# Fitting a Nanobody to an EthD Family Reductase

A methionine lay at the heart of the site on this EthD family reductase, projecting from a largely nonpolar helical surface beside a beta strand. A nanobody was varied against this site one step at a time, and each variant was compared with the parent sequence, the best design up to that point. All structures and outcomes, whether gains, losses or ties, were computational predictions, not measurements.

Target: MFRLTAVYPAADGAKFDWDYYTTKHFDLVREACGPHGLVAAGAVQCVPGPDGSSPPYVAVANIDFESAEKFAAAFPVAAPILMGDIPNFTTIQPIITVGPVHS

Starting nanobody: QVQLVETGGGLVQAGGSLRLSCAASGNIDDFEWVGWFRQAPGKQRELVAAIIKSGKILYADSVKGRFTISRDNTKGSVYLQMNSLKPEDTAVYYCAALAPLSEYAYQFYWGRGTQVTVSS

Predicted structure:
């Protein structure tokens, strides 16, 4: 299994529209990546720590593909569509990492 | 860091043409993709055109046959030739790119935008 992780770092005054993200944006993810061996797509809404401190990230998303080959077929054509949608729900620029899943 | 700077926006009459330029720092051959997006007042930002690293070109349906994206790797520039312009093409146009940081990490970049206004 091959995973793309998108990390949205916390920033003062940054907006994050969770209703848009969990509906419209993830619908685009499933539409663009579904033909290319998409296994799962989801995100964690990061919460304050036990001491009430703000989390370092607002959100962490994981997009799982069957294989590195399926990911490589999907990423070039899906990325412009999905990354172009980001300003519609947040001002945060995510850090994107990819790799095989070890368990 | 990659920097993207758009030029070439302006006011033009319907039916006219404009050519947008995007100057990119770094080697544009290494980008996973580079392209143009636009945002009209009160509208969501949308893809206009993109060149993928493979050479494949994507266009929005609304601009096919009228707009042409190209690049000049020696100048580090990406162009959008806009012909047969319509009032509905009025928007801020943004250059954008996805650049690798390593084999498995990527960073997304936006330019500041350039205004295109098409009068009827």
């Amino acid at each position: 299994m091959f995973r793309l992780t998108a990390v949205y770092p916390a920033a003062d005054g940054a907006k994050f529209d969770w209703d848009y993200y969990t509906t419209k944006h993830f619908d685009l993810v499933r539409e663009a990546c579904g033909p290319h061996g998409l296994v799962a797509a989801g995100a964690v809404q990061c919460v304050p720590g036990p001491d009430g401190s703000s989390p370092p990230y607002v959100a962490v998303a994981n997009i799982d593909f069957e294989s590195a080959e399926k990911f490589a077929a999907a990423f070039p054509v899906a990325a412009p569509i999905l990354m172009g949608d980001i300003p519609n729900f947040t001002t945060i620029q995510p850090i994107i990492t990819v790799g095989p899943v070890h368990s | 860091q990659v920097q993207l700077v758009e030029t070439g926006g302006g006011l033009v009459q319907a039916g006219g043409s404009l050519r947008l330029s995007c100057a990119a720092s770094g080697n544009i051959d290494d980008f996973e993709w580079v392209g143009w997006f636009r945002q009209a007042p009160g509208k969501q930002r949308e893809l206009v055109a993109a060149i993928i690293k493979s050479g494949k070109i994507l266009y929005a349906d609304s601009v096919k046959g009228r707009f042409t994206i190209s690049r000049d790797n020696t100048k580090g520039s990406v162009y959008l030739q806009m012909n047969s312009l319509k009032p509905e093409d009025t928007a801020v146009y943004y250059c954008a790119a996805l650049a690798p940081l390593s084999e498995y990490a990527y960073q997304f970049y936006w330019g500041r935008g350039t205004q295109v206004t098409v009068s009827s």

Numbering runs sequentially along each chain, without an antibody scheme. Initially, nanobody residues W33, F37, I52, L98, F108 and W110 covered the target's helical stretch from F75 to P87, including that methionine, M83. Framework residues Q44 and R45 reached target Y20, P87 and N88. In CDR3, Y104 and Y106 formed backbone hydrogen bonds with target V98 and I96, respectively.

## Step 1. Position 98

Replacing L with V at position 98, in CDR3, weakened the modelled interaction. Leucine had touched both target F75 and M83, whereas valine, one carbon shorter, reached only M83. The extra length was probably needed to bridge these hydrophobic side chains.

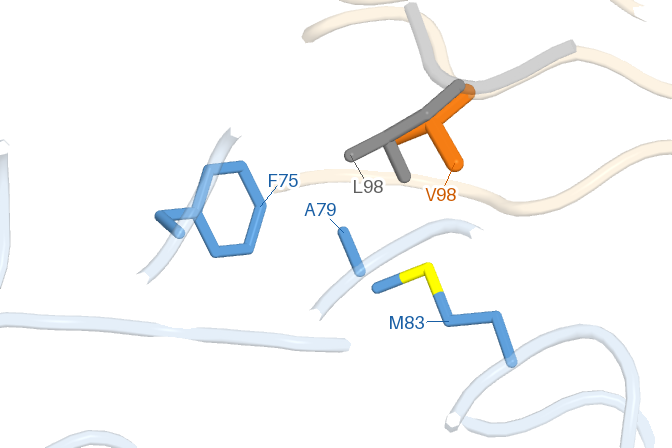
L to V at position 98, with the old side chain gray, the new one orange, and target F75, A79 and M83 blue. Each close-up shows one of several predicted models, with close polar atoms joined by dashes; a bond that most other predictions lack is treated as absent in the text.

## Step 2. Positions 58, 98 and 108

L to A at position 58, L to V at position 98 and F to L at position 108 together underperformed in silico. In CDR2, alanine lost faint contacts with target V77 and P80. Nanobody L108 added target I86 and P94, but the valine again missed F75, and nanobody Y104 lost its backbone hydrogen bond.

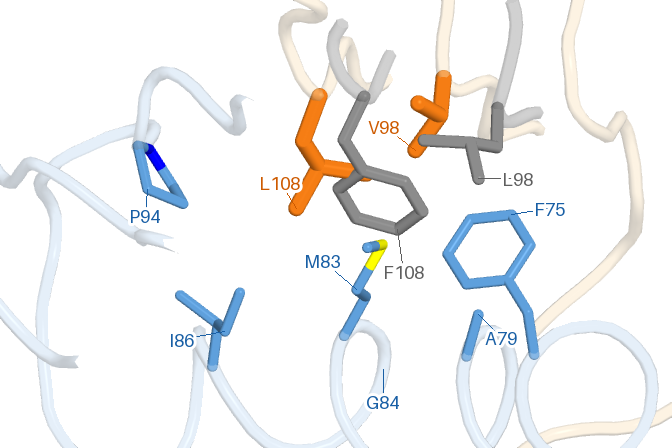
F to L at position 108 and L to V at position 98, near target F75, M83, I86 and P94.

## Step 3. Positions 32 and 105

With E to K at position 32 and A to T at position 105, predicted affinity fell. In CDR1, K32 lay more firmly against target F75, as did T105 against target T97. However, nanobody Y104 lost its hydrogen bond to target V98, and Y106 lost contact with the same residue, suggesting a poorer fit along the strand.

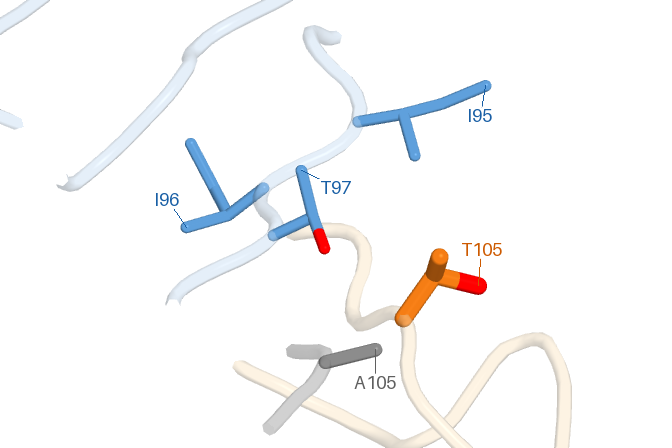
A to T at position 105, beside target I95, I96 and T97.

## Step 4. Position 101

L to I at position 101 left the prediction about level and was not kept. This CDR3 leucine had no steady partner, and isoleucine only grazed target I95.

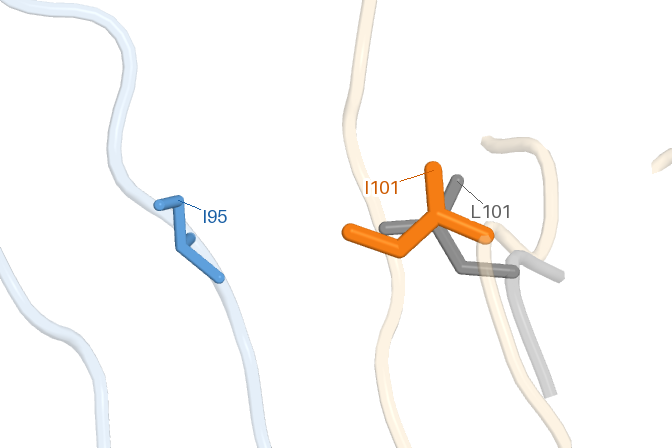
L to I at position 101, with target I95.

## Step 5. Positions 106 and 107

Y to W at position 106, combined with Q to S at position 107, was disfavored by the calculation. Tryptophan held on to target I96 and V98 but lost F75, perhaps because its larger ring fitted differently. Serine gained a hydrogen bond to the backbone of target P94, and nanobody E32 met F75, but these additions apparently did not compensate.

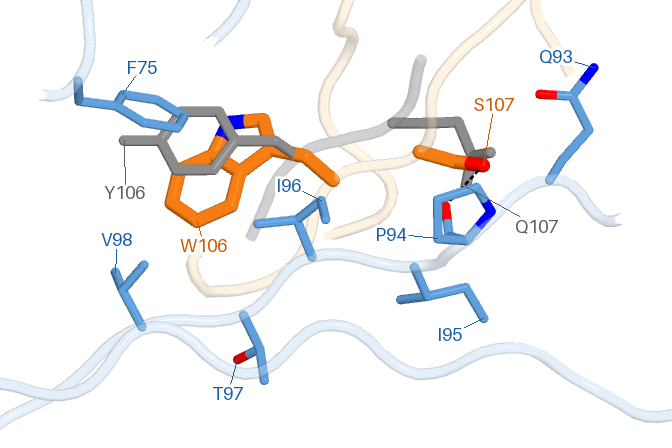
Y to W at position 106 and Q to S at position 107, with target F75, P94, I96 and V98.

## Step 6. Position 106

Y to K at position 106 came out behind in the prediction. Lysine retained the backbone bond to target I96 but lost the tyrosine's packing against F75, I96 and V98. The backbone bond of nanobody Y104 also disappeared. A flexible, charged side chain seemed ill suited to this hydrophobic patch.

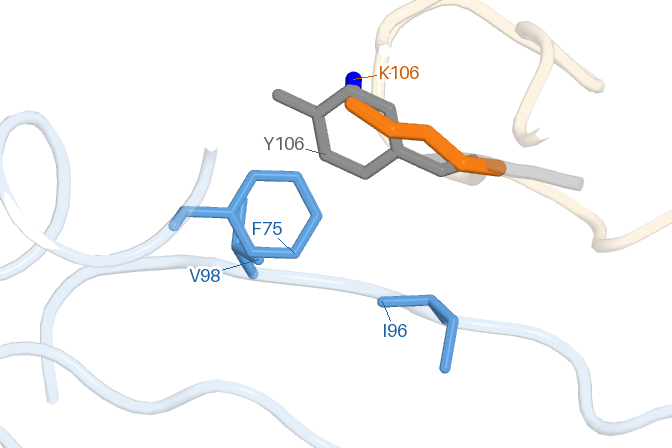
Y to K at position 106, facing target F75, I96 and V98.

## Step 7. Positions 33 and 105

With W to F at position 33 and A to V at position 105, predicted affinity rose. The smaller CDR1 ring still covered target A79, P80 and M83, while valine rested against target T97, which alanine had scarcely reached. Nanobody E32 also gained contact with target F75. Neither replacement could be credited alone, and both entered the parent sequence.

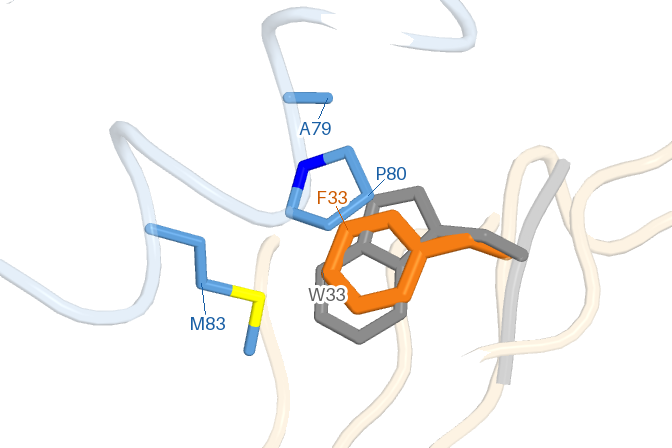
W to F at position 33, over target A79, P80 and M83.

## Step 8. Position 108

F to P at position 108 strengthened the modelled interaction and was carried forward. In the parent sequence, phenylalanine had contacted target M83, I86, P94 and I96. Proline kept only M83 and P94, while nanobody L98 regained contact with M83. The compact, rigid ring may have steadied CDR3 or made room for its neighbors.

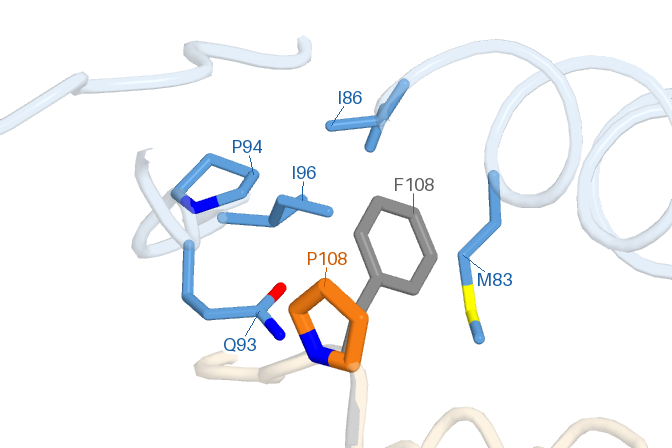
F to P at position 108, among target M83, I86, P94 and I96.

## Step 9. Positions 33 and 108

F to L at position 33, paired with P to S at position 108, lowered predicted affinity. Leucine kept the ring's partners, and nanobody F37 and I52 gained helical contacts, but serine lost target P94. Losing proline's nonpolar surface or rigidity was one plausible cause, and losing the aromatic ring was another.

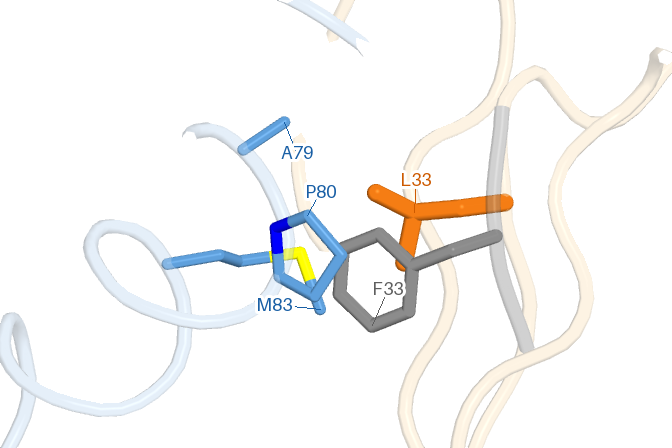
F to L at position 33, with target A79, P80 and M83.

## Step 10. Positions 33, 104 and 108

F to Y at position 33, Y to N at position 104 and P to F at position 108 came out far behind in the prediction. Yet tyrosine added a hydrogen bond to the backbone of target A79, asparagine preserved the contacts with target V98, and phenylalanine recovered target I86 and I96. Undoing step 8 probably contributed, but the contacts did not explain so large a drop.

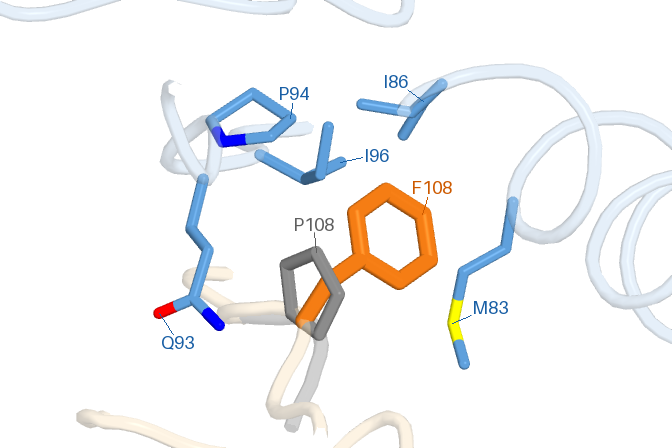
P to F at position 108, with target M83, I86, P94 and I96.

## Step 11. Position 107

Q to R at position 107 made little difference to the calculation, so glutamine stayed. It had only brushed target Q93, P94 and I95, and arginine lay just as loosely near Q93 and P94.

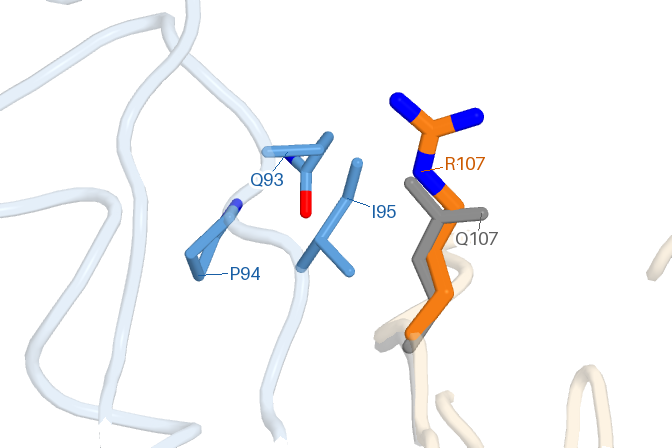
Q to R at position 107, beside target Q93, P94 and I95.

## Step 12. Position 104

Y to G at position 104 outperformed the parent sequence in silico and was adopted. Glycine gave up the ring's contact with target V98 but preserved the backbone hydrogen bond. Its conformational freedom may have let CDR3 pair with the strand under less strain.

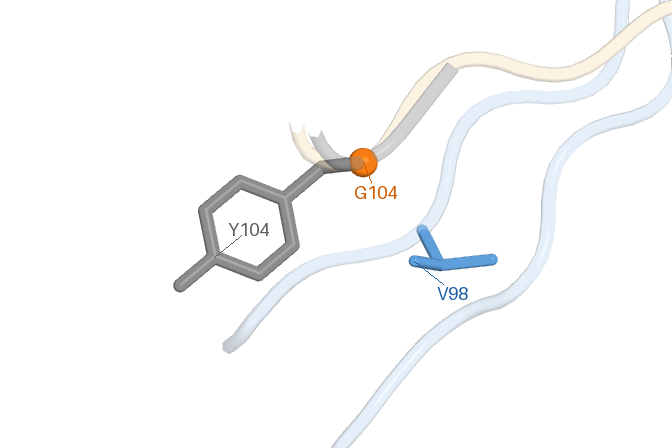
Y to G at position 104, next to target V98.

## Step 13. Position 107

Repeated in the new parent sequence, Q to R at position 107 left predicted affinity essentially unchanged. Arginine merely skimmed target P94 and was not retained.

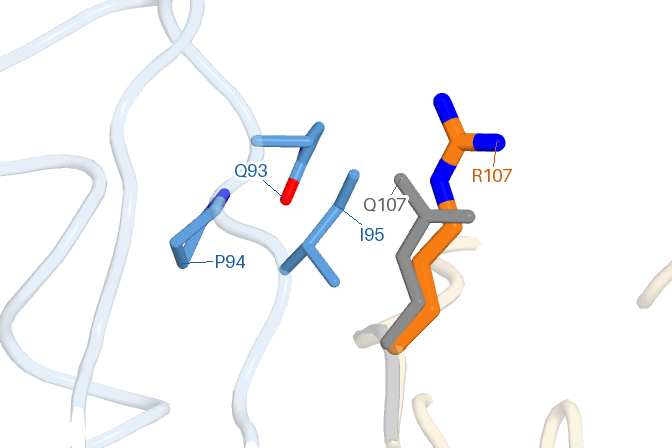
Q to R at position 107, with target Q93, P94 and I95.

## Step 14. Position 34

V to I at position 34 was neutral in the calculation. Neither side chain at this CDR1 position made lasting contact with the target, and valine remained.

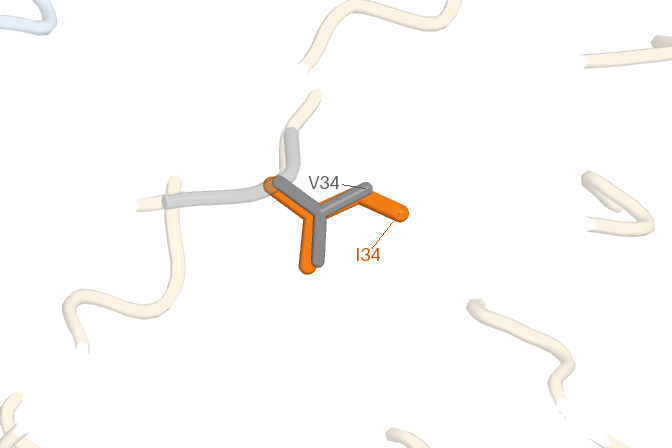
V to I at position 34, with no target residue near enough to draw.

## Step 15. Positions 58 and 107

L to Q at position 58 and Q to R at position 107 roughly tied with the parent sequence in silico, and neither was kept. Unlike the loosely placed leucine, Q58 settled against target V77 and hydrogen bonded to its backbone. Arginine stayed at the fringe of target Q93 and P94. The new bond may only have repaid the cost of removing water from the amide.

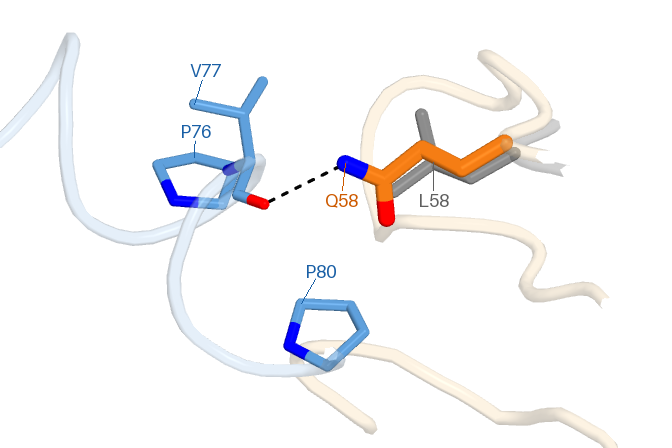
L to Q at position 58, near target P76, V77 and P80.

## Step 16. Positions 33, 104 and 108

F to I at position 33, G to W at position 104 and P to F at position 108 made the modelled interaction much weaker. Isoleucine kept the helical contacts, tryptophan lay against target V98, and phenylalanine formed a backbone bond with target P94. Despite further gains elsewhere, nanobody Y106 lost its packing with target F75 and V98, and W110 lost target G84. Bulk restored on both sides of Y106 may have displaced it.

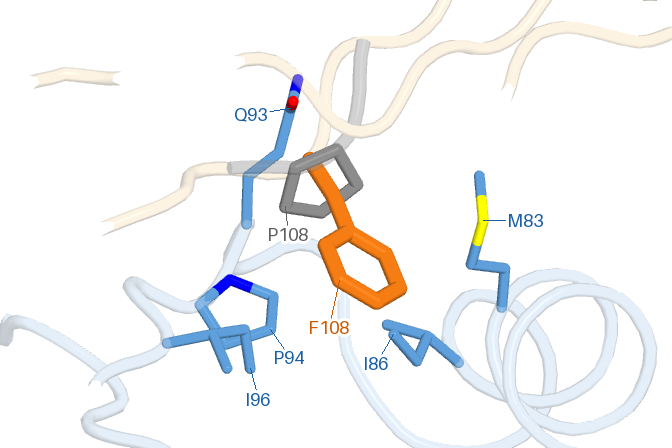
P to F at position 108, amid target M83, I86, P94 and I96.

## Step 17. Position 105

After V to T at position 105, predicted affinity held steady, and valine stayed. Threonine exchanged packing against target T97 for a hydrogen bond, and the backbone of nanobody G104 also bonded to T97. These similarly shaped side chains seemed to suit that partner about equally.

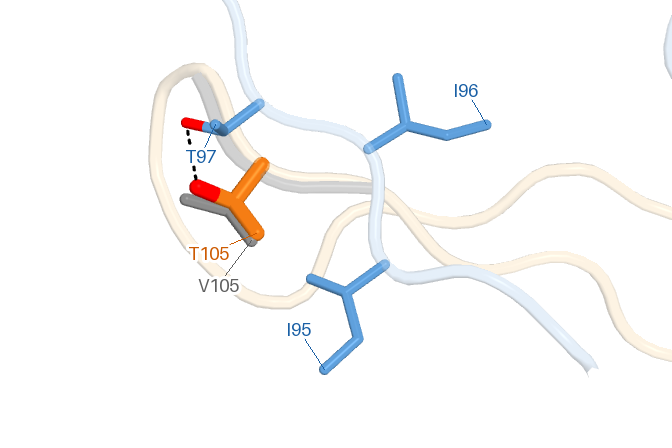
V to T at position 105, alongside target I95, I96 and T97.

## Step 18. Position 50

A to I at position 50, in CDR2, brought no clear change in the prediction and was set aside. Both residues contacted target P80, but with isoleucine present, framework residues F37 and L47 no longer did. The larger side chain apparently just took over their share of the surface.

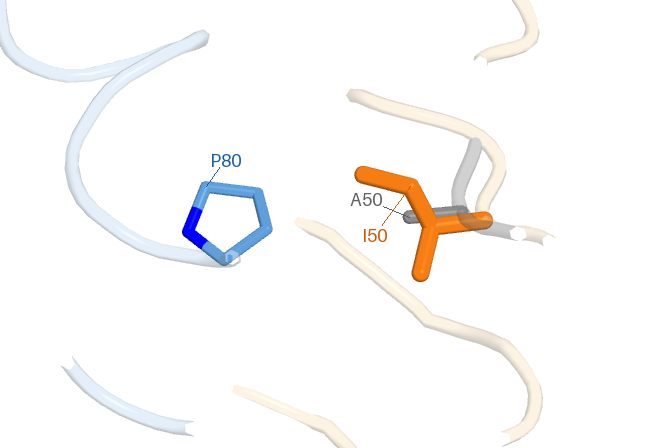
A to I at position 50, against target P80.

## Step 19. Positions 58, 99 and 107

L to Q at position 58, A to V at position 99 and Q to R at position 107 were together favored by the calculation, and all were kept. Q58 hydrogen bonded to the backbone of target V77, and R107 now lay against target Q93 and I95. Only V99 distinguished this variant from the neutral one of step 15. Like the alanine before it, it had no steady target contact, so it may have acted by shaping CDR3, possibly in concert with the other replacements.

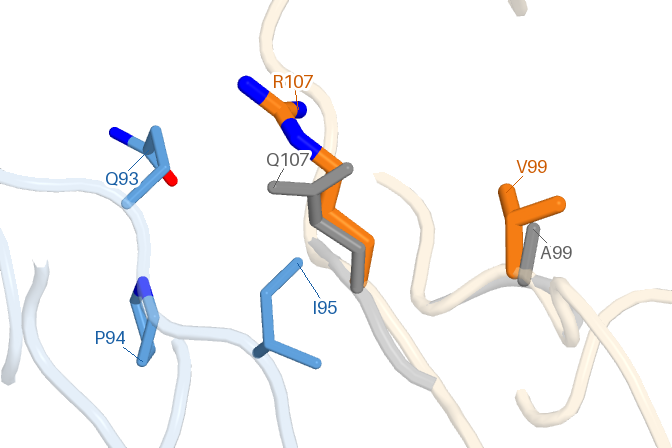
Q to R at position 107 and A to V at position 99, with target Q93, P94 and I95.

## The resulting design

Step 19 gave the best design, far ahead of the start in the prediction. It carried the replacements F33, Q58, V99, G104, V105, R107 and P108.

Final nanobody: QVQLVETGGGLVQAGGSLRLSCAASGNIDDFEFVGWFRQAPGKQRELVAAIIKSGKIQYADSVKGRFTISRDNTKGSVYLQMNSLKPEDTAVYYCAALVPLSEGVYRPYWGRGTQVTVSS

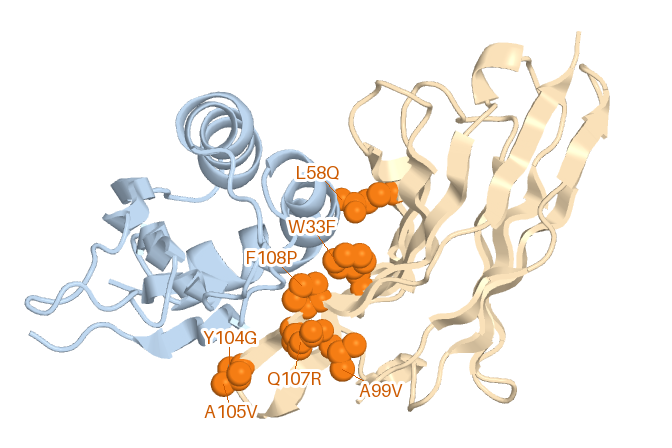
The final complex, with the target pale blue, the nanobody pale orange and the side chains that differ from the start as orange spheres.

## What the predictions favored

On the target's helical face, the predictions favored nonpolar cover: phenylalanine at nanobody position 33 over A79, P80 and M83, and a leucine at 98 long enough to span F75 and M83. Framework residues F37, Q44, R45 and W110 extended the interface but were never varied.

Along the target's strand, they favored backbone pairing from nanobody positions 104 and 106, with glycine at 104 and a tyrosine at 106 that reached target F75, I96 and V98. Position 105 accepted valine or threonine, and 108 did best with proline. Q58 and R107 were part of a predicted gain only when accompanied by V99.

The calculations argued against shortening residue 98, putting lysine at 106, or using combinations that restored bulk at 104 and 108. Added contacts alone were a poor guide to predicted affinity, especially when they came at the expense of the backbone pairing or the fit of Y106.